# Mutating an antibody Fv against an R3H domain

The starting design was an antibody Fv set against an R3H domain-containing protein from Gongylonema pulchrum. Its heavy chain lay across a target helix and a neighboring loop, while its light chain met another loop and a strand. All structures and binding outcomes here came from computation, and none was measured.

Target: MHKNAKDRHMLLQLEEHMIKLVKDPERNSQKFPAMSSYNRMLVHRVAAFFGLDHNVDQNGTAVVVNKTSHTRLFWTCL

Starting design: VH: QVQLQESGPGLVKPSETLSLTCSISGVSISTRTASWIRQSPGKGLEWIGYINGDGFTNYNPSLKSRLTISVDTSKNQFSLKITSVTAADTAVYYCASSDQFSPGILDYWGQGTPVTVSS VL: EIVLTQSPATLSVSPGGRASLSCRASQSIDDDVSWYQQKPGQAPRLVIYGSSNRATDISPRFSGSRSGTDFNLTISRMQSGDFAVYFCQQDDPDLITFGQGTKLEIK

Predicted structure:
């Protein structure tokens, strides 16, 4: 696990994408582009934090996240 | 402050390889996805493909067999090669960048470089 | 394959007027649509992303919306700088697709 400025930047971007998905009543899923196994692990971790389902596509290189009954925003702004 | 600039030959002979470079300043390419798009009167805007800072590529299936997109993070540059060009490849070529998780949100564009395929 | 069909091909609007541009996806998509403005001799410029979010420094006179497979761009109180070609684009990370464009011209 490498926590550096690049990883922190990526985690913030991912958090923004997940929040946007969770708040959007018109969308139930988001497909992320193909990426390295390390970066897919980051997507999986952030998706789990939001209670989203997270699976890889048929090629095993892209993560698809889906809303579930457990999906929610965390209480971090208070 | 983010700026993209295309460079390369404006004239390419049929059957040869079109080769372009995009230089990016104001942001590290390792935090972005970089795209090539072309525009012609017959086809409008056409997405060619993109590459992220990790080197993962996604290509338009109609071009994939002739297409190579590469990244050099140390130079903050990425490149396009299209082999076996024909007159159909004549277009203005743009590079653009996006958030690495939203490759279709092209928030910064180069000015475009015209490429003509002609004998 | 998703095809984006823009209508009308050309739209004439008086300065100060309101333009409504349509983009329709050929089948249901989960991804949103972006809208780009292109003036002659220039690169496209992002104006709307996520179907309804204005890009940085874009006037609130621009608004976007989605209803199912129908996406709209509305420009109110048209100014001289708004007359351009507008493209919609769907953001499928496996295949990014542009509409054919709508030319917005002075009436």
């Amino acid at each position: 696990m490498h926590k550096n400025a690049k990883d922190r930047h990526m985690l913030l971007q991912l958090e923004e994408h997940m929040i946007k998905l969770v708040k959007d009543p018109e969308r139930n899923s988001q497909k992320f582009p193909a990426m390295s196994s390390y970066n897919r692990m980051l997507v999986h971790r952030v998706a789990a934090f939001f209670g989203l389902d997270h699976n890889v596509d048929q090629n095993g290189t892209a993560v698809v996240v889906n809303k579930t009954s457990h999906t929610r925003l965390f209480w971090t702004c208070l | 402050q983010v700026q993209l600039q295309e460079s390369g030959p404006g004239l390419v002979k049929p059957s040869e390889t079109l080769s372009l470079t995009c230089s990016i300043s104001g942001v590290s390419i390792s935090t972005r996805t970089a795209s090539w798009i072309r525009q012609s009167p017959g086809k409008g805007l056409e997405w060619i493909g993109y590459i992220n800072g990790d080197g993962f590529t996604n290509y338009n299936p109609s071009l994939k067999s002739r297409l190579t997109i590469s990244v050099d993070t140390s130079k903050n540059q990425f490149s396009l090669k299209i082999t076996s060009v024909t007159a159909a490849d004549t277009a203005v070529y743009y590079c653009a960048s996006s958030d690495q998780f939203s490759p279709g949100i092209l928030d910064y564009w180069g000015q475009g470089t015209p490429v003509t395929v002609s004998s | 394959e998703i095809v984006l069909t823009q209508s009308p091909a050309t739209l004439s609007v008086s300065p100060g007027g309101r333009a409504s541009l349509s983009c329709r996806a050929s089948q249901s998509i989960d991804d949103d649509v972006s809208w780009y403005q292109q003036k002659p001799g220039q690169a496209p410029r992002l104006v709307i992303y996520g179907s309804s979010n204005r890009a940085t420094d874009i006037s609130p006179r621009f608004s976007g919306s989605r209803s199912g497979t129908d996406f709209n761009l509305t420009i109110s109180r048209m100014q001289s700088g708004d007359f351009a070609v507008y493209f919609c684009q769907q953001d499928d990370p496996d295949l990014i697709t542009f509409g054919q464009g709508t030319k917005l011209e002075i009436k």

Numbering runs sequentially along each chain, not by an antibody scheme; binder residues are marked heavy or light.

In CDR-H3, heavy Phe101 nestled among target Met10, Gln13, Leu14, His17, Phe32 and Met35. Heavy CDR-H2 followed target Pro33 to Ser36, and light-chain aspartates faced target Arg27 and Lys31. Each round was compared with the working design, the best up to that point.

## Round 1: heavy R32Y and D99Y

The predicted effect of this pair was negative. Heavy Asp99 had hydrogen-bonded to target His17, whereas tyrosine lay against Gln13, and heavy Phe101 also lost touch with His17. Heavy position 32 made no steady contact either way. The starting design stayed.

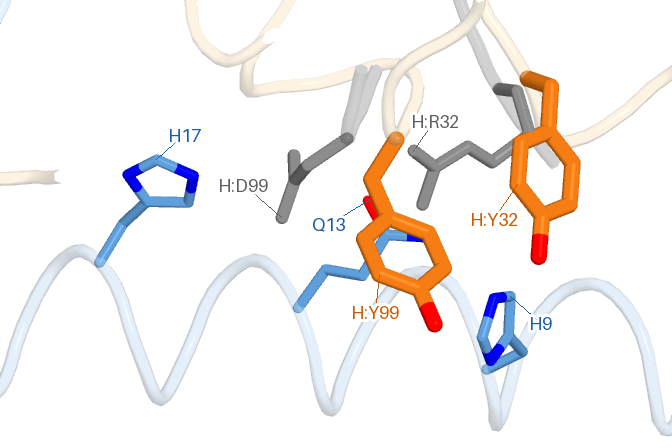
Heavy D99Y and R32Y near target His9, Gln13 and His17, with old side chains gray, new ones orange and target residues blue. Only one of the repeated predictions is pictured each time, with dashes for its possible hydrogen bonds; the description keeps to bonds found in a majority of the models.

## Round 2: heavy S30D, D99N and F101I

Predicted binding was essentially unchanged, so none was kept. Heavy Asn99 traded target His17 for Gln13, and heavy Ile101 covered the same largely hydrophobic patch as phenylalanine, except for Met35. Heavy position 30 still only grazed target Lys6.

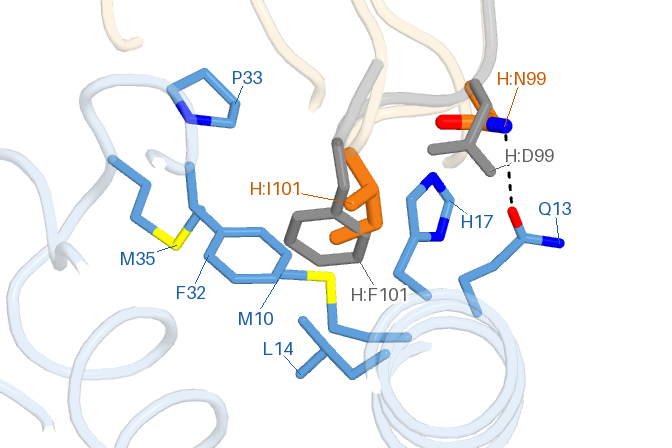
Heavy F101I and D99N with target Met10, Gln13, Leu14, His17 and Phe32.

## Round 3: heavy D99N and F101I, light D31I

This variant was expected to be a stronger binder and became the working design. The heavy contacts shifted as in round 2. Light position 31 still just brushed target Arg27, but neighboring light Asp30 gained backbone hydrogen bonds to target Asn28 and Ser29. Removing a charge from the acidic CDR-L1 may have helped that loop settle, though D31I was never tested alone.

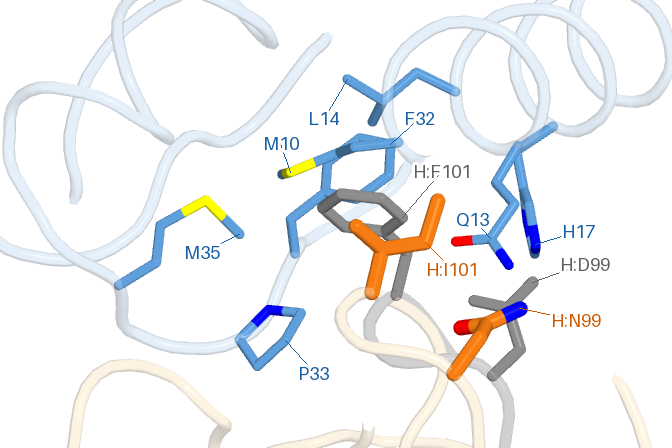
Heavy F101I and D99N beside target Met10, Leu14, His17 and Phe32.

## Round 4: heavy F56Y and P103V

The predicted effect was neutral, and the working design stood. Heavy Tyr56 rested on target Ala34, Met35 and Ser36 as phenylalanine had, and heavy Val103 still met Pro33. These conservative swaps apparently preserved the fit.

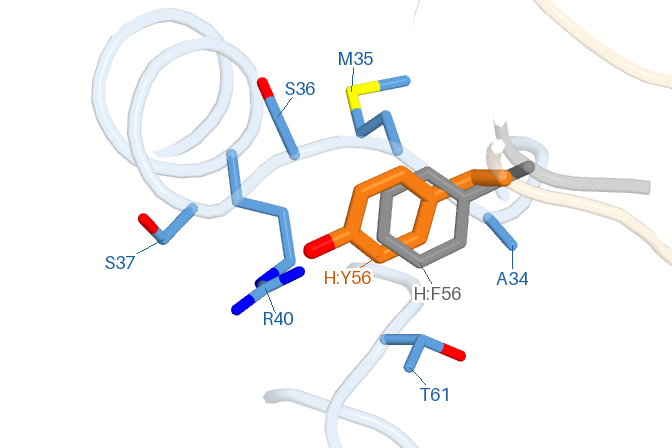
Heavy F56Y over target Ala34, Met35 and Ser36.

## Round 5: light N53Y and D91T

Together these had a positive predicted effect and were carried forward. In CDR-L2, light Asn53 had hardly reached target Lys20; tyrosine packed against it, as rings often do along lysine's hydrocarbon stem. Light Thr91 gave up a salt bridge to target Arg27, but light Asp30 formed one. Either mutation could have supplied the gain.

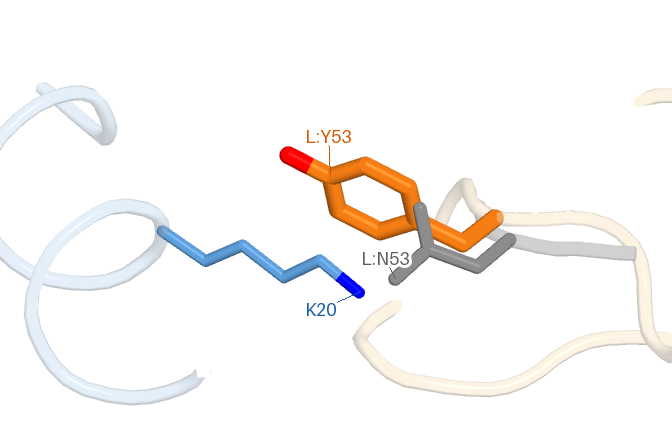
Light N53Y beside target Lys20.

## Round 6: heavy N52D, F56W and P103R

The predicted effect was strongly negative, and all were dropped. The variant could not be placed reliably on the target, so contacts offered no explanation. The original residues had lined target Pro33 to Ser36, where extra charge and bulk may have fitted poorly.

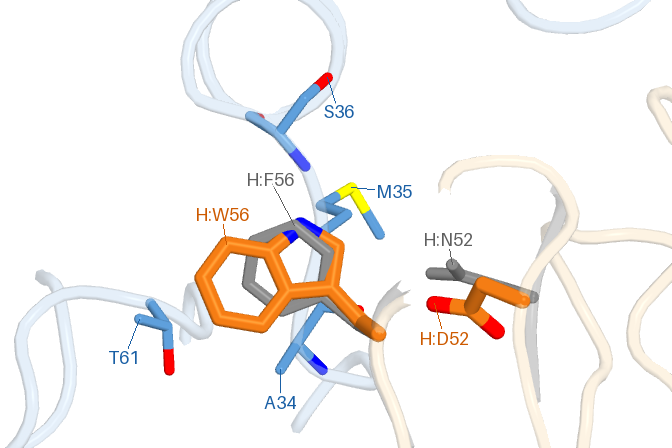
Heavy F56W and N52D, laid onto the earlier design's pose, near target Ala34, Met35, Ser36 and Thr61.

## Round 7: heavy D54S and P103Y, light Y49R

A much weaker binder was expected, and the variant was discarded. Heavy Asp54 had hydrogen-bonded to target Ser36 and Asn39; the shorter serine scarcely reached Ser36. Heavy Tyr103 stayed on target Pro33, but heavy Tyr50 left it. Framework residue light Arg49 exchanged a hydrogen bond to target Lys20 for a salt bridge to Glu16, seemingly too little compensation.

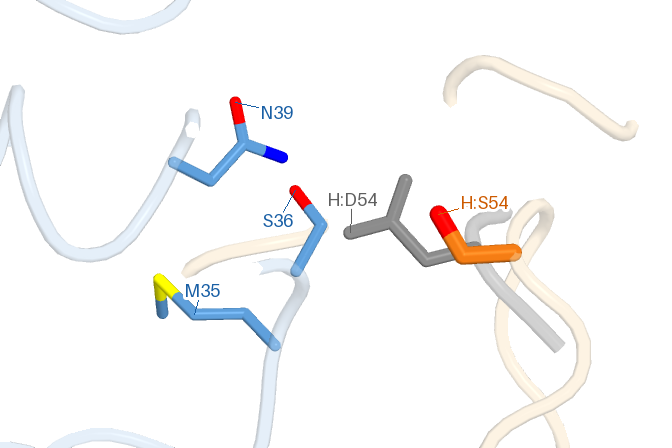
Heavy D54S near target Met35, Ser36 and Asn39.

## Round 8: heavy S30R and light D30K

This pair had a large negative predicted effect and was not kept. Light Asp30 had gripped target Arg27, Asn28 and Ser29 through a salt bridge and hydrogen bonds. Lysine, sharing arginine's charge, lost nearly all of that. Heavy position 30 remained peripheral, making the charge reversal the likelier cause.

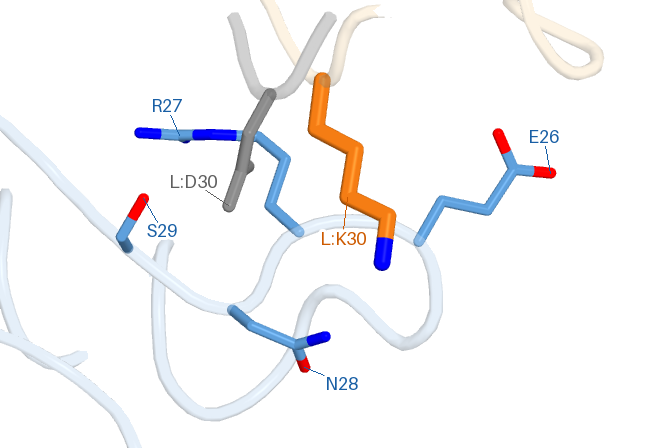
Light D30K facing target Arg27, Asn28 and Ser29.

## Round 9: heavy F56Y, light D30S and Y49E

Expected to be a weaker binder, this variant was set aside. Light Ser30 retained only a hydrogen bond to the target Ser29 backbone. Heavy Tyr56 kept its contacts, and light Glu49 replaced a hydrogen bond to target Lys20 with a salt bridge. The loosened hold on the Arg27 loop plausibly mattered most.

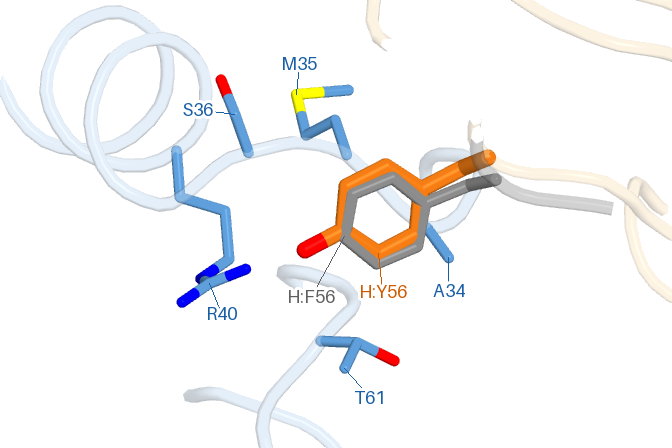
Heavy F56Y against target Ala34, Met35, Ser36 and Thr61.

## Round 10: light D30H and D94S

The predicted effect was sharply negative, so neither stayed. Light His30 held only target Asn28, while light Ser94 in CDR-L3 reduced a salt bridge with target Lys31 to a hydrogen bond. Both changes removed an acid from beside a basic target residue.

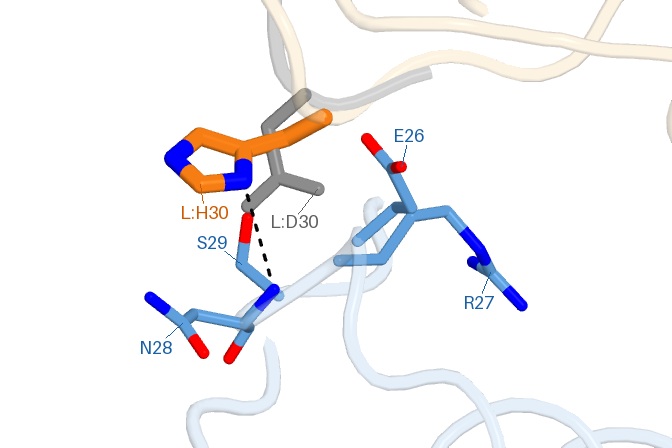
Light D30H near target Arg27, Asn28 and Ser29.

## Round 11: heavy D54Q and F56I, light D94E

These gave what was expected to be a far weaker binder, and were dropped. Heavy Gln54 lost aspartate's hydrogen bonds, heavy Ile56 no longer reached target Ser36 or Thr61, and heavy Asn52 released the Ala34 backbone. Light Glu94 still paired with target Lys31 but approached Asp57, a possible repulsion.

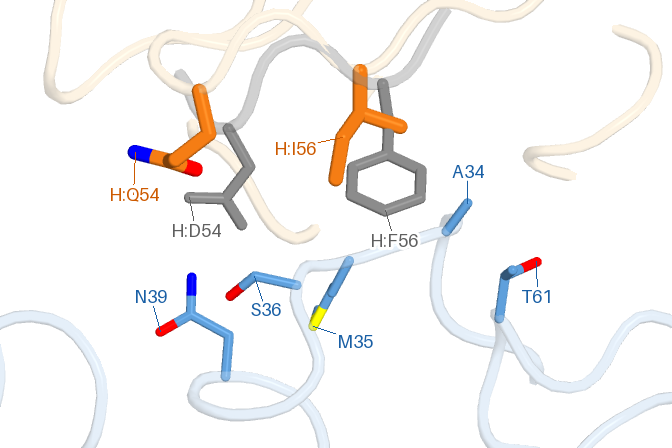
Heavy F56I and D54Q by target Ala34, Met35, Ser36 and Asn39.

## Round 12: heavy I101F and light D30G

Again the predicted effect was strongly negative, and the working design remained. Heavy Phe101 exchanged target His17 for Met35 and Val43, still well packed. Light Gly30, lacking a side chain, all but left the target Arg27 loop, which was probably the greater loss.

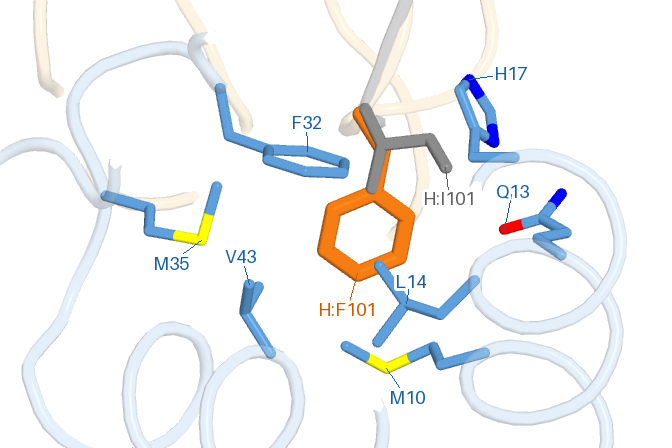
Heavy I101F among target Met10, Leu14, Phe32, Met35 and Val43.

## Round 13: light D32W and P93I

The pair was expected to bind much more weakly and was discarded. Light Trp32 reached target His17 and Gln30 but forfeited aspartate's salt bridge to Arg27. Light Ile93 kept proline's contacts with target Lys31 to Pro33. Heavy Tyr50 and Phe56 also lost packing, suggesting that the added bulk shifted the interface.

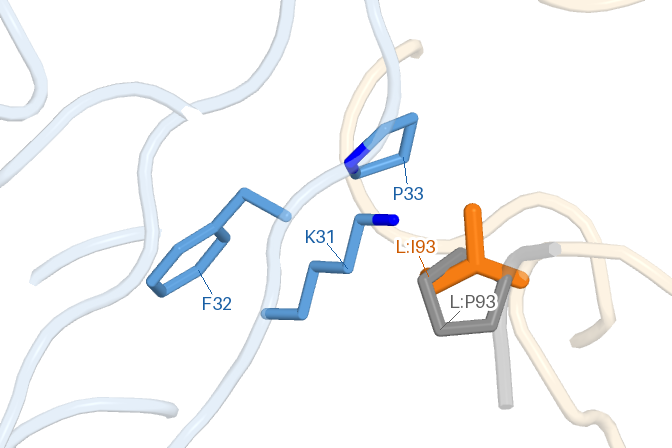
Light P93I against target Lys31, Phe32 and Pro33.

## Round 14: light D30E and P93A

The predicted effect was negative, and neither was retained. Light Glu30 still hydrogen-bonded to the target loop but lacked the Arg27 salt bridge, perhaps because it was too long. The small light Ala93 lost target Phe32 and Pro33.

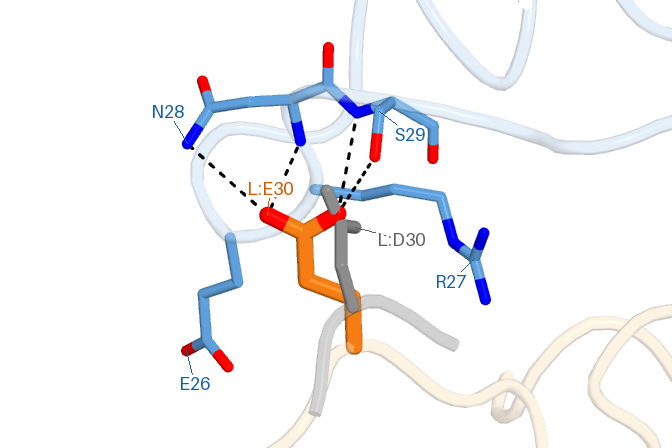
Light D30E alongside target Arg27, Asn28 and Ser29.

## Round 15: heavy Y50R and light Y49V

Expected binding was far weaker, so both were dropped. Heavy Arg50 replaced ring packing on target Pro33 with a hydrogen bond to the Ala34 backbone, and heavy Asp54 loosened on Ser36. Light Val49, having no hydroxyl, lost the hydrogen bond to target Lys20.

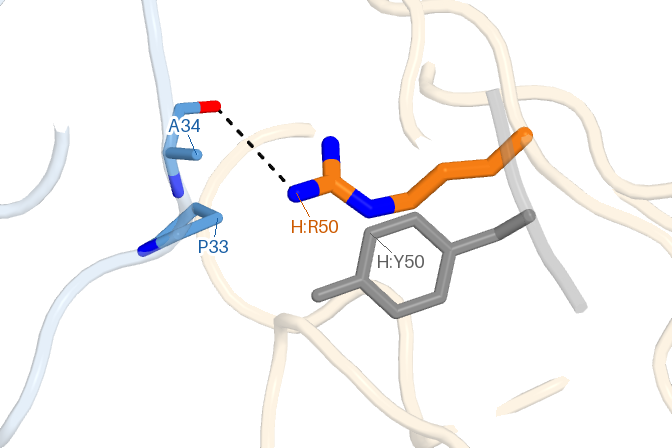
Heavy Y50R near target Pro33 and Ala34.

## Round 16: heavy S30D, light D30E and Y53L

This combination had a negative predicted effect and was not kept. Light Glu30 again missed the salt bridge to target Arg27. Light Leu53 still packed on target Lys20, but light Tyr49 lost its hydrogen bond there. Heavy position 30 stayed marginal.

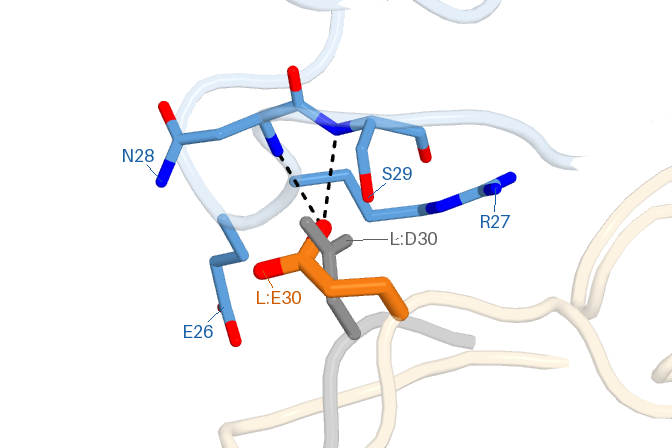
Light D30E with target Glu26, Arg27, Asn28 and Ser29.

## The final design

The best design came from round 5 and carried heavy D99N and F101I with light D31I, N53Y and D91T. It was expected to be a much stronger binder than the start, with a confidently modelled interface.

Final design: VH: QVQLQESGPGLVKPSETLSLTCSISGVSISTRTASWIRQSPGKGLEWIGYINGDGFTNYNPSLKSRLTISVDTSKNQFSLKITSVTAADTAVYYCASSNQISPGILDYWGQGTPVTVSS VL: EIVLTQSPATLSVSPGGRASLSCRASQSIDIDVSWYQQKPGQAPRLVIYGSSYRATDISPRFSGSRSGTDFNLTISRMQSGDFAVYFCQQTDPDLITFGQGTKLEIK

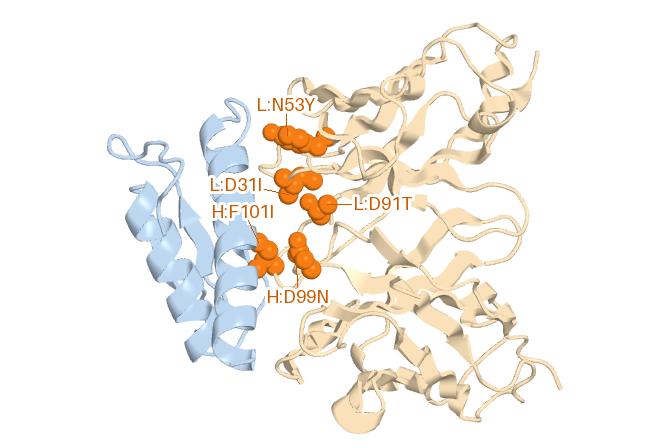
The final complex, target pale blue and binder pale orange, with side chains that differ from the start as orange spheres.

## What this target wants

Because mutations came in groups, preferences at single positions are inferences. The predictions favor aspartates at light 30 and 32 for target Arg27, and at light 94 for Lys31. Every variant replacing light Asp30, even with glutamate, fared worse. They also favor tyrosines at light 49 and 53 beside target Lys20, and proline at light 93 against Lys31 to Pro33.

On the heavy chain, they favor isoleucine or phenylalanine at 101 for the patch around target Leu14 and Phe32. Along target Pro33 to Asn39, they favor Tyr50 and proline or valine at 103 for packing, Asn52 and Asp54 for hydrogen bonds, and phenylalanine or tyrosine at 56.

They disfavor removing the acids that face target Arg27 and Lys31, putting a positive charge at light 30, and adding bulk or positive charge around target Pro33. New contacts seldom appeared to repay the loss of these established ones.